# Fitting a nanobody to a DUF559 protein

A phenylalanine presents its ring from a helix of our target, a DUF559 domain-containing protein from Cytophagales. Methionine, tyrosine and charged residues share the helix, and the site continues onto a neighbouring strand and loop.

Target sequence: MPHQEYAKRMELQSTEESMRLYFALKERGVPAKLEQFDGYKHIDISVPEAKVNIEVDGIHHNRDAKQALSDLKRTYYSFLRGYLTIRIPNSLVRNDKLLDETADYLVDMLNVNRSNNFSKRRN

Starting nanobody: QVQLVESGGGLVQAGGSLRLSCAASGSIGSIDLMGWYRQAPGKQRELVATIDDDGNTYYADSVKGRFTISRDNAKNTVYLQMNSLKPEDTAVYYCRHWILRGGRYENYWGQGTQVTVSS

A model of the two together, with the target as the first chain:
């Protein structure tokens, strides 16, 4: 039953948070893709046309120095390939109004970065 | 409302194959993403695979190379071909469709279909 599973679906928060931002960008015409890295269950968002990666970070992100260094290395190597990495705290994704505002700012950044012309949905 | 109907689950020996189907019916908007999740007993539901309207796919690492997602837009149906099945693949499999309606994505879940892989 769909209703019986609502509580368990809430436990998939990090995946679902990335999906929420992904769809907010898709609604704005951004050609976003879901990306995955070996050995991690973290889902990233990429926009190859603009050479931008977008990551949604959890509440406890950066509490482990090893993890923080690993994240910096990924950003560095993506940067060497011409990619900008934008990290979005999940607190900006959980609220619908904040999500819309975040997506609008991301569209502005994407439009500046590669002469892209994505539209905003913010009123 | 949209209704999702899954089929194709069952009992299979390790190393075997199954093909899951999920058809959308009812008042259908534009379907831009279709996907499969699974939930094993005592574990959290996990994303298995997605396919968007351009055919771009995503696979969880645990199934990459063994499972293939596909869609038939004329039937509003998503398929999951599961090969080289392992006991660890035993779970209830749920389909999920994201449907664009009125400028916003709505999501819908199926009721689930049991897949049991015996050793």
């Amino acid at each position: 039953m769909p209703h019986q599973e609502y509580a368990k679906r809430m436990e998939l928060q990090s995946t679902e948070e990335s999906m929420r931002l992904y769809f907010a960008l898709k609604e704005r015409g951004v050609p976003a893709k879901l990306e995955q890295f070996d050995g991690y269950k973290h889902i990233d968002i990429s926009v190859p046309e603009a050479k931008v990666n977008i990551e949604v970070d959890g509440i406890h992100h950066n509490r482990d120095a090893k993890q923080a260094l690993s994240d910096l290395k990924r950003t560095y190597y993506s940067f060497l390939r011409g990619y900008l990495t934008i990290r979005i705290p999940n607190s900006l994704v959980r609220n619908d109004k904040l999500l819309d505002e975040t997506a609008d700012y991301l569209v502005d950044m994407l439009n500046v970065n590669r002469s892209n012309n994505f539209s905003k949905r913010r009123n | 409302q949209v209704q999702l109907v899954e089929s194709g689950g069952g009992l299979v020996q390790a190393g075997g194959s199954l093909r899951l189907s999920c058809a959308a019916s009812g008042s259908i908007g534009s379907i831009d993403l279709m996907g499969w999740y699974r939930q094993a007993p005592g574990k959290q539901r996990e994303l298995v695979a997605t396919i968007d309207d351009d055919g771009n796919t995503y696979y969880a690492d645990s199934v990459k190379g063994r499972f293939t997602i596909s869609r038939d837009n004329a039937k509003n149906t998503v398929y999951l071909q599961m090969n080289s099945l392992k006991p660890e693949d035993t779970a209830v499999y749920y389909c999920r469709h994201w449907i664009l309606r009125g400028g916003r994505y709505e999501n819908y879940w199926g009721q689930g279909t049991q897949v049991t892989v015996s050793s």

Every structure and binding outcome here is a prediction, with no experimental measurement behind it. Numbering runs sequentially along each chain, without an antibody scheme. Each candidate is made from the template, meaning the best design so far, and all edits are in the binder.

## CDR2 and the target strand

The first candidate changes T to Y at position 50 and N to R at 56, both in CDR2, and L to W at 100 in CDR3. It outperforms the start in silico and becomes the template. T50 only grazes target L34, whereas Y50 lies against both M19 and L34. N56 scarcely reaches target K33, while R56 rests on it and forms a salt bridge with E35. W100 meets target E27, where leucine has no steady partner. The pose shifts, bringing binder D32 against target Y22 and F23. Longer side chains plausibly close gaps, though no single edit can take the credit.

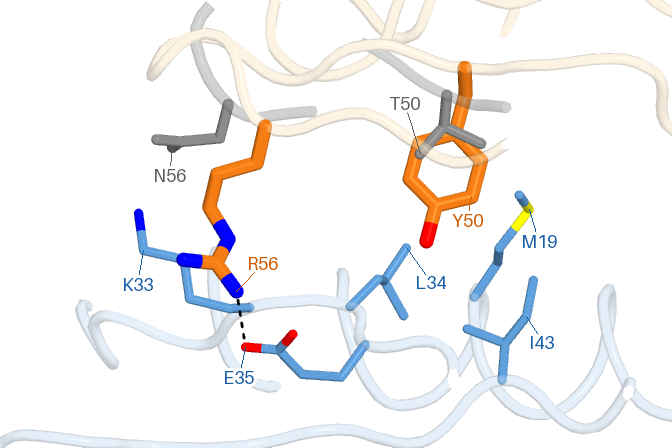
T to Y at position 50 and N to R at 56, with old side chains gray, new ones orange, and target M19, K33, L34, E35 and I43 blue. Throughout, dashed lines are the polar contacts of just the one model drawn; the description keeps to bonds found in a majority of the models.

## CDR1, the helix and the surrounding loops

Next come D to L at position 32 in CDR1 and Y to F at 59 in CDR2. Computed binding falls sharply. In the template, D32 touches target Y22 and F23, hydrogen bonds to Y22 and pairs with K26; binder Y59 has no steady contact. The candidate has no reliable pose, so I can only infer that leucine misses those polar partners.

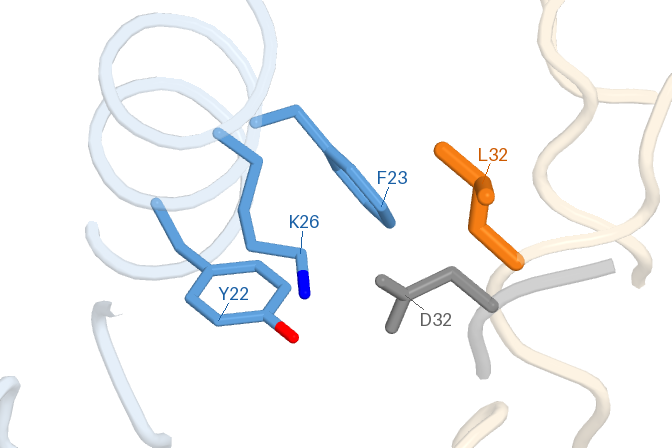
D to L at position 32, with target Y22, F23 and K26.

Changing D to Y at position 32, while reverting Y to T at 50 and R to N at 56, underperforms badly in silico. No convincing complex emerges. The edits remove the charge facing target K26 and the longer side chains reaching M19 and E35, and any of these losses could matter.

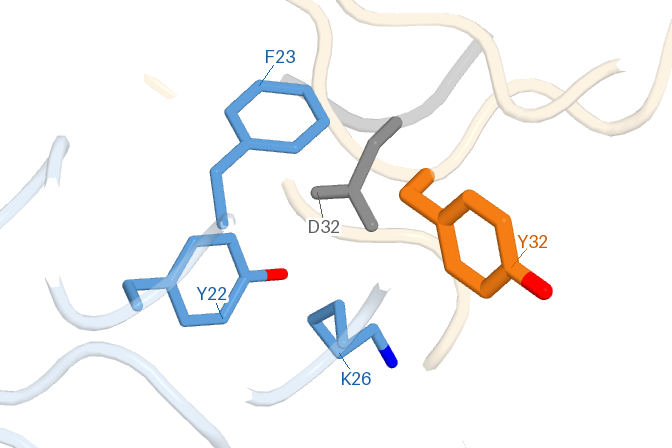
D to Y at position 32, beside target Y22, F23 and K26.

A related candidate combines D to Y at position 32, Y to T at 50 and R to S at 56. Computed binding is far below the template's, again without a dependable pose. Serine, like asparagine, cannot replace arginine's salt bridge to target E35.

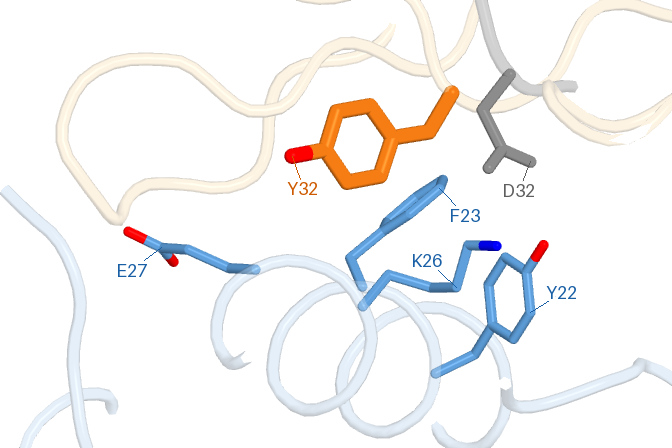
D to Y at position 32, with target Y22, F23, K26 and E27.

With Y to L at position 59 and G to E at 102 in CDR3, computed binding drops steeply. The nanobody docks differently, yet neither position holds a steady target contact before or after. The contacts do not explain this result.

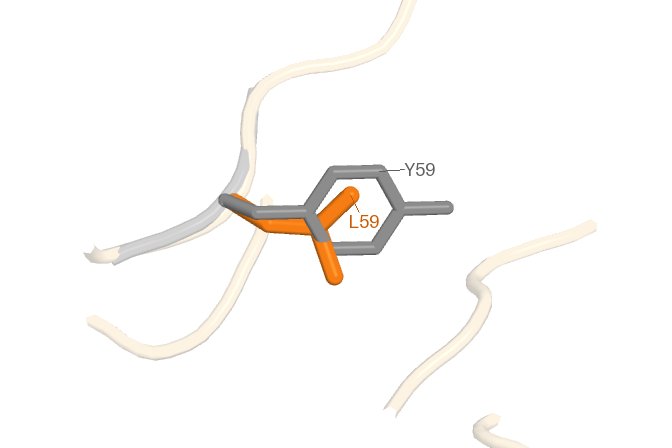
Y to L at position 59, with the old binder laid onto the new pose and no target residue near enough to draw.

Pairing D to Y at position 32 with R to S at 56 strongly underperforms in silico. Y32 lies against target F23 and K26 but lacks aspartate's hydrogen bond and salt bridge. S56 hydrogen bonds to target K33, giving up the pairing with E35. In the shifted pose, binder D53 and D54 pick up target K26, evidently without compensating. This candidate differs from the earlier serine variant only in keeping Y50, which suggests that this tyrosine helps define a pose.

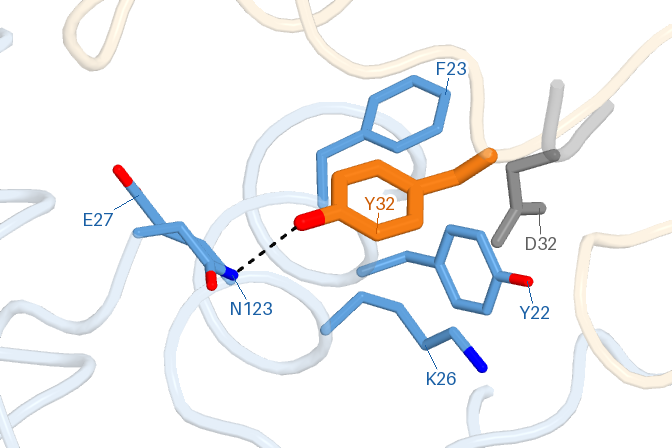
D to Y at position 32, among target Y22, F23, K26, E27 and N123.

The next edits are S to R at position 30 in CDR1 and G to E at 102. Computed binding goes up, and both enter the template. Neither position contacts the target steadily in either form, although binder D53 gains a salt bridge to target K26. An indirect effect on the loops is possible, but the cause is unclear. E102 has now appeared in both a loss and a gain, a caution against judging an edit by its company.

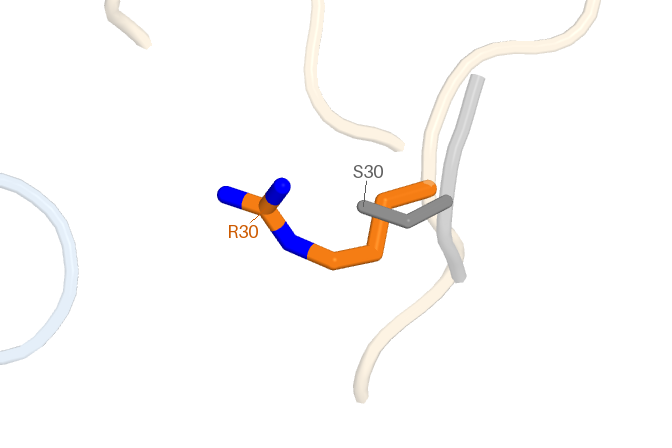
S to R at position 30, with no target residue close enough to show.

## The strand edge and CDR3

Changing R to Y at position 56 and N to S at 107 in CDR3 outperforms the template in silico, and both edits carry forward. Arginine's contacts with target K33 and E35 give way to a ring that rests on E35 and a hydrogen bond to the Q36 backbone. Binder Y50 gains a hydrogen bond to the target L34 backbone, and binder D52 pairs with target K33. Position 107 has no steady contact either way, so a better fit along the strand is the likelier explanation, though the edits are not separated.

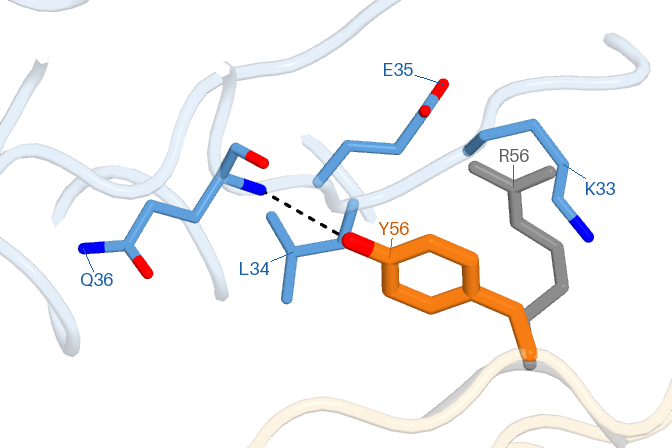
R to Y at position 56, alongside target K33, L34, E35 and Q36.

D to Y at position 54 in CDR2, together with W to Y at 98 in CDR3, sends computed binding far down. Y54 still touches target K33 but cannot keep the salt bridge, and binder D52 loses its own bridge to that lysine. Y98 meets target M19 and F23 as tryptophan does, with a smaller ring. Either lost charge pairing or thinner hydrophobic cover could be responsible.

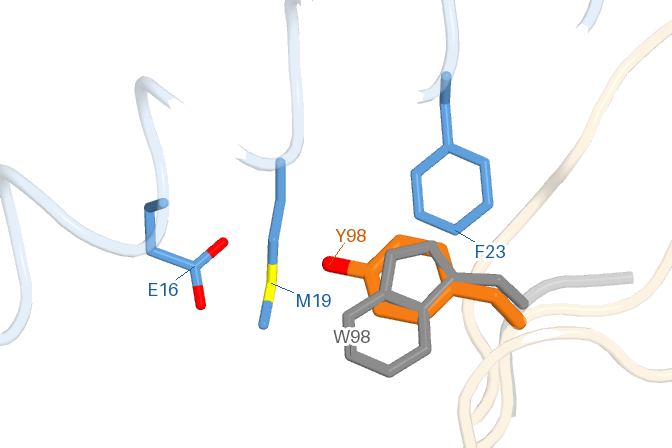
W to Y at position 98, with target E16, M19 and F23.

Another candidate takes D to P at position 53 and Y to Q at 58 in CDR2, plus R to Q at 96 in CDR3. It underperforms by a wide margin in silico. Y58 sits on target Q36 and I43, whereas Q58 only skims the stretch from L34 to F37. Neutral Q96 loses the salt bridge to target E16. Position 53 stays marginal, brushing target Y22 instead of K26, and the shifted pose takes binder D32 and L33 off Y22.

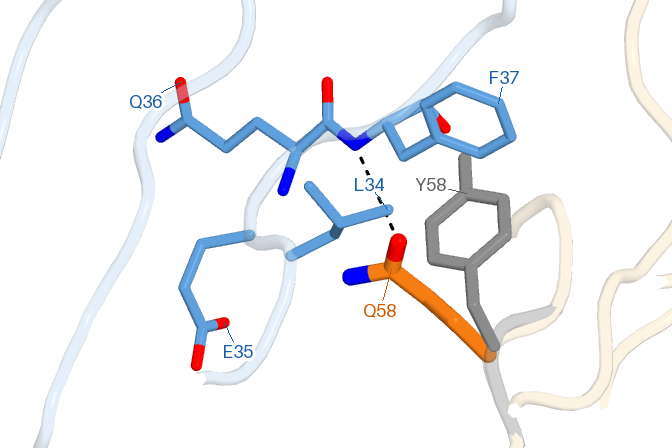
Y to Q at position 58 near target L34, E35, Q36 and F37, with the old binder laid onto the new pose.

After R to Y at position 96 and G to V at 103, both in CDR3, computed binding is much lower. Y96 finds no steady partner in place of target E16. Position 103 trades a glancing contact with target E27 for others with target R20, D96 and D100 as the pose shifts. Both replacements of R96 lose its salt bridge, suggesting that the charge matters, though neither is tested alone.

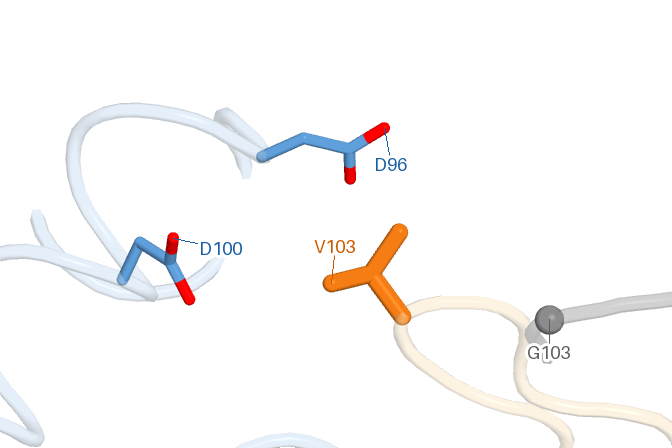
G to V at position 103 near target D96 and D100, with the old binder superposed on the new pose.

## The hydrophobic patch and its rim

The following candidate carries L to D at position 33 in CDR1, with G to V at 103 and Y to D at 105 in CDR3. It underperforms severely in silico and cannot be placed with confidence. In the template, binder L33 covers target Y22 and F23, while Y105 lies on F23 and K26 and makes a backbone hydrogen bond to E27. Carboxylates are costly to bury against aromatic rings, which probably contributes.

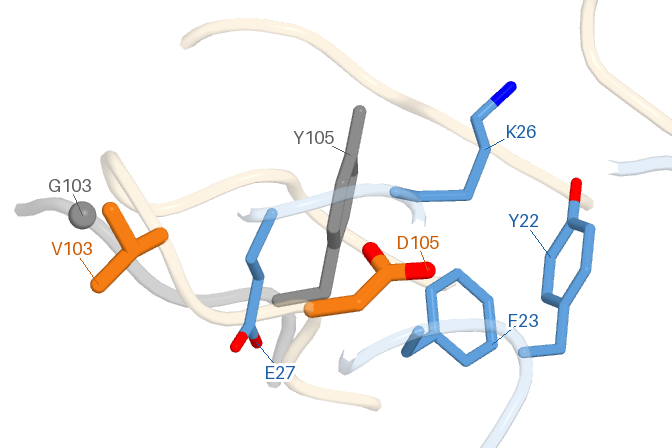
Y to D at position 105 and G to V at 103 near target Y22, F23, K26 and E27, with the variant laid onto the earlier design's pose.

Y to T at position 50 with W to Y at 100 lowers computed binding greatly. Threonine hardly reaches target M19 and loses both the packing and the backbone hydrogen bond at L34. Y100 does not maintain tryptophan's contact with target E27. Both positions seem to benefit from reach, consistent with the first candidate.

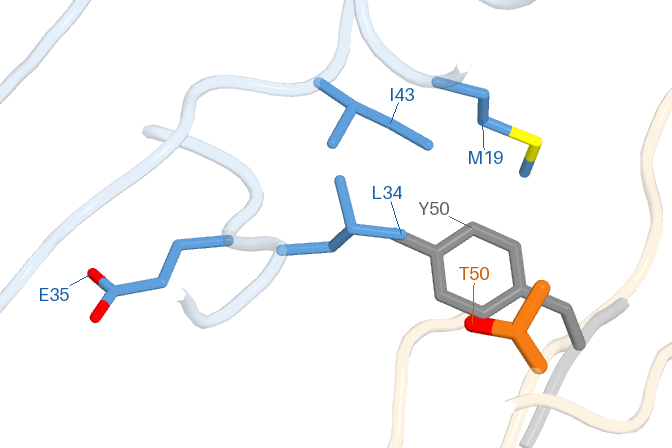
Y to T at position 50, with target M19, L34, E35 and I43.

For D to N at position 54 and Y to D at 105, computed binding plunges, and no trustworthy pose results. Asparagine keeps aspartate's shape but lacks the charge that pairs with target K33. D105 removes the ring from target F23 and K26 and may place an acid unfavorably near E27.

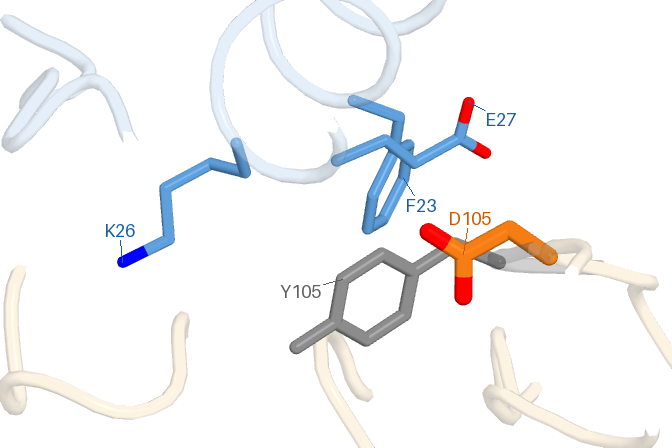
Y to D at position 105, beside target F23, K26 and E27.

## Across strand and helix

Within CDR2, D to E at position 52, Y to R at 56 and Y to D at 58 together underperform heavily in silico. E52 leaves target K33 to hydrogen bond with Y22. R56 pairs with target E35 and bonds to the backbone of L34 instead of Q36, while D58 moves from target Q36 and I43 to F37. These contacts look reasonable, but the pose shifts and binder D32 and L33 lose target Y22, which may outweigh them.

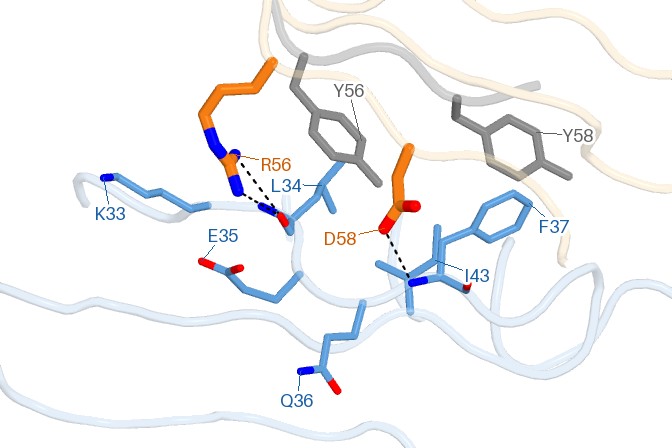
Y to R at position 56 and Y to D at 58, with target K33 through F37 and I43.

Combining D to W at position 32 with W to E at 100 takes computed binding down sharply. W32 contacts target F23 and K26 but, like tyrosine earlier, loses aspartate's polar interactions. E100 puts a negative charge beside target E27, where the template has a ring. Repulsion plausibly adds to the cost, and the shifted pose also separates framework K43 and Q44 from target E5.

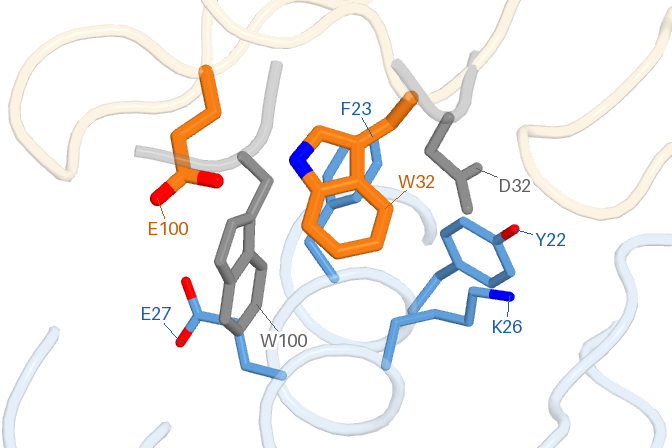
D to W at position 32 and W to E at 100, with target Y22, F23, K26 and E27.

A candidate with L to Q at position 33 and D to E at 52 substantially underperforms in silico. Q33 keeps target F23 but touches M19 in place of Y22. E52 again exchanges the salt bridge to target K33 for a hydrogen bond to Y22, and binder D32 again loses that tyrosine. The repetition suggests that the longer acid competes with D32 for its partner.

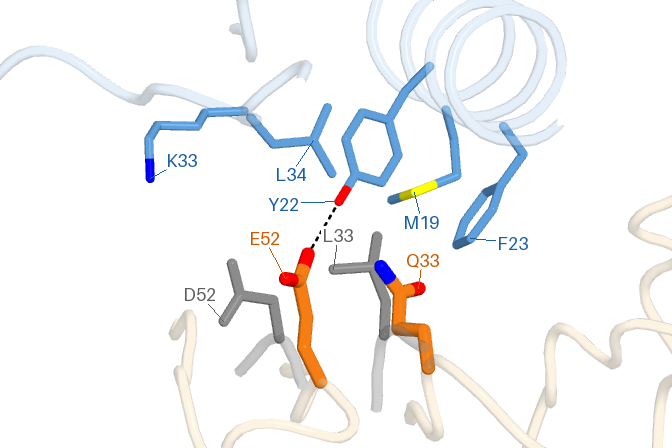
L to Q at position 33 and D to E at 52, among target M19, Y22, F23, K33 and L34.

With D to N at position 32, Y to L at 56 and Y to M at 58, computed binding goes far down. The nanobody adopts a different pose, in which N32 merely brushes target F23, without the bonds to Y22 and K26. L56 rests on target K33 rather than E35 and Q36, and M58 leaves Q36 and I43 to graze L34 and E35. Similar shape at 32 and plain hydrophobicity in CDR2 are apparently not enough in combination.

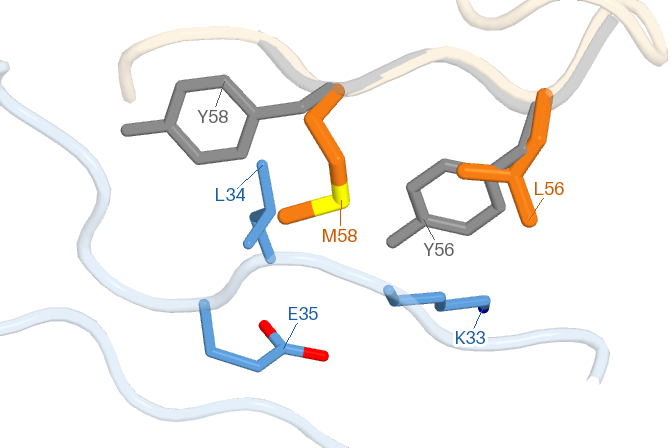
Y to L at position 56 and Y to M at 58 near target K33, L34 and E35, with the old binder laid onto the new pose.

## The whole interface

The best design carries S to R at position 30, T to Y at 50, N to Y at 56, L to W at 100, G to E at 102 and N to S at 107. It far outperforms the start in silico, with a confidently predicted interface.

Final sequence: QVQLVESGGGLVQAGGSLRLSCAASGSIGRIDLMGWYRQAPGKQRELVAYIDDDGYTYYADSVKGRFTISRDNAKNTVYLQMNSLKPEDTAVYYCRHWIWREGRYESYWGQGTQVTVSS

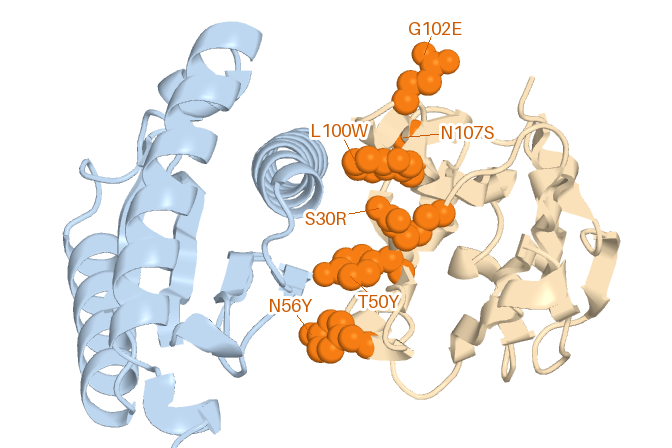
The final complex, with the target pale blue, the binder pale orange and side chains that differ from the start as orange spheres.

The predictions favor hydrophobic cover over target M19, Y22 and F23, supplied by binder L33, Y50, W98 and Y105, with W100 reaching target E27. Along the strand and loop they favor tyrosines at binder positions 50, 56 and 58, where all provide packing and Y50 and Y56 also hydrogen bond to the target backbone. Around this core they favor matched charges: binder D32 for target K26 and Y22, short acids at 52 and 54 for target K33, and binder R96 for target E16. Binder R30, E102 and S107 have no demonstrated contact role.

Because the edits come in groups, these preferences remain inferences. The predictions argue against shrinking the contacting aromatics, neutralizing the paired charges at 32, 54 and 96, lengthening D52, making position 33 polar, or placing acids at 100 and 105 near target E27.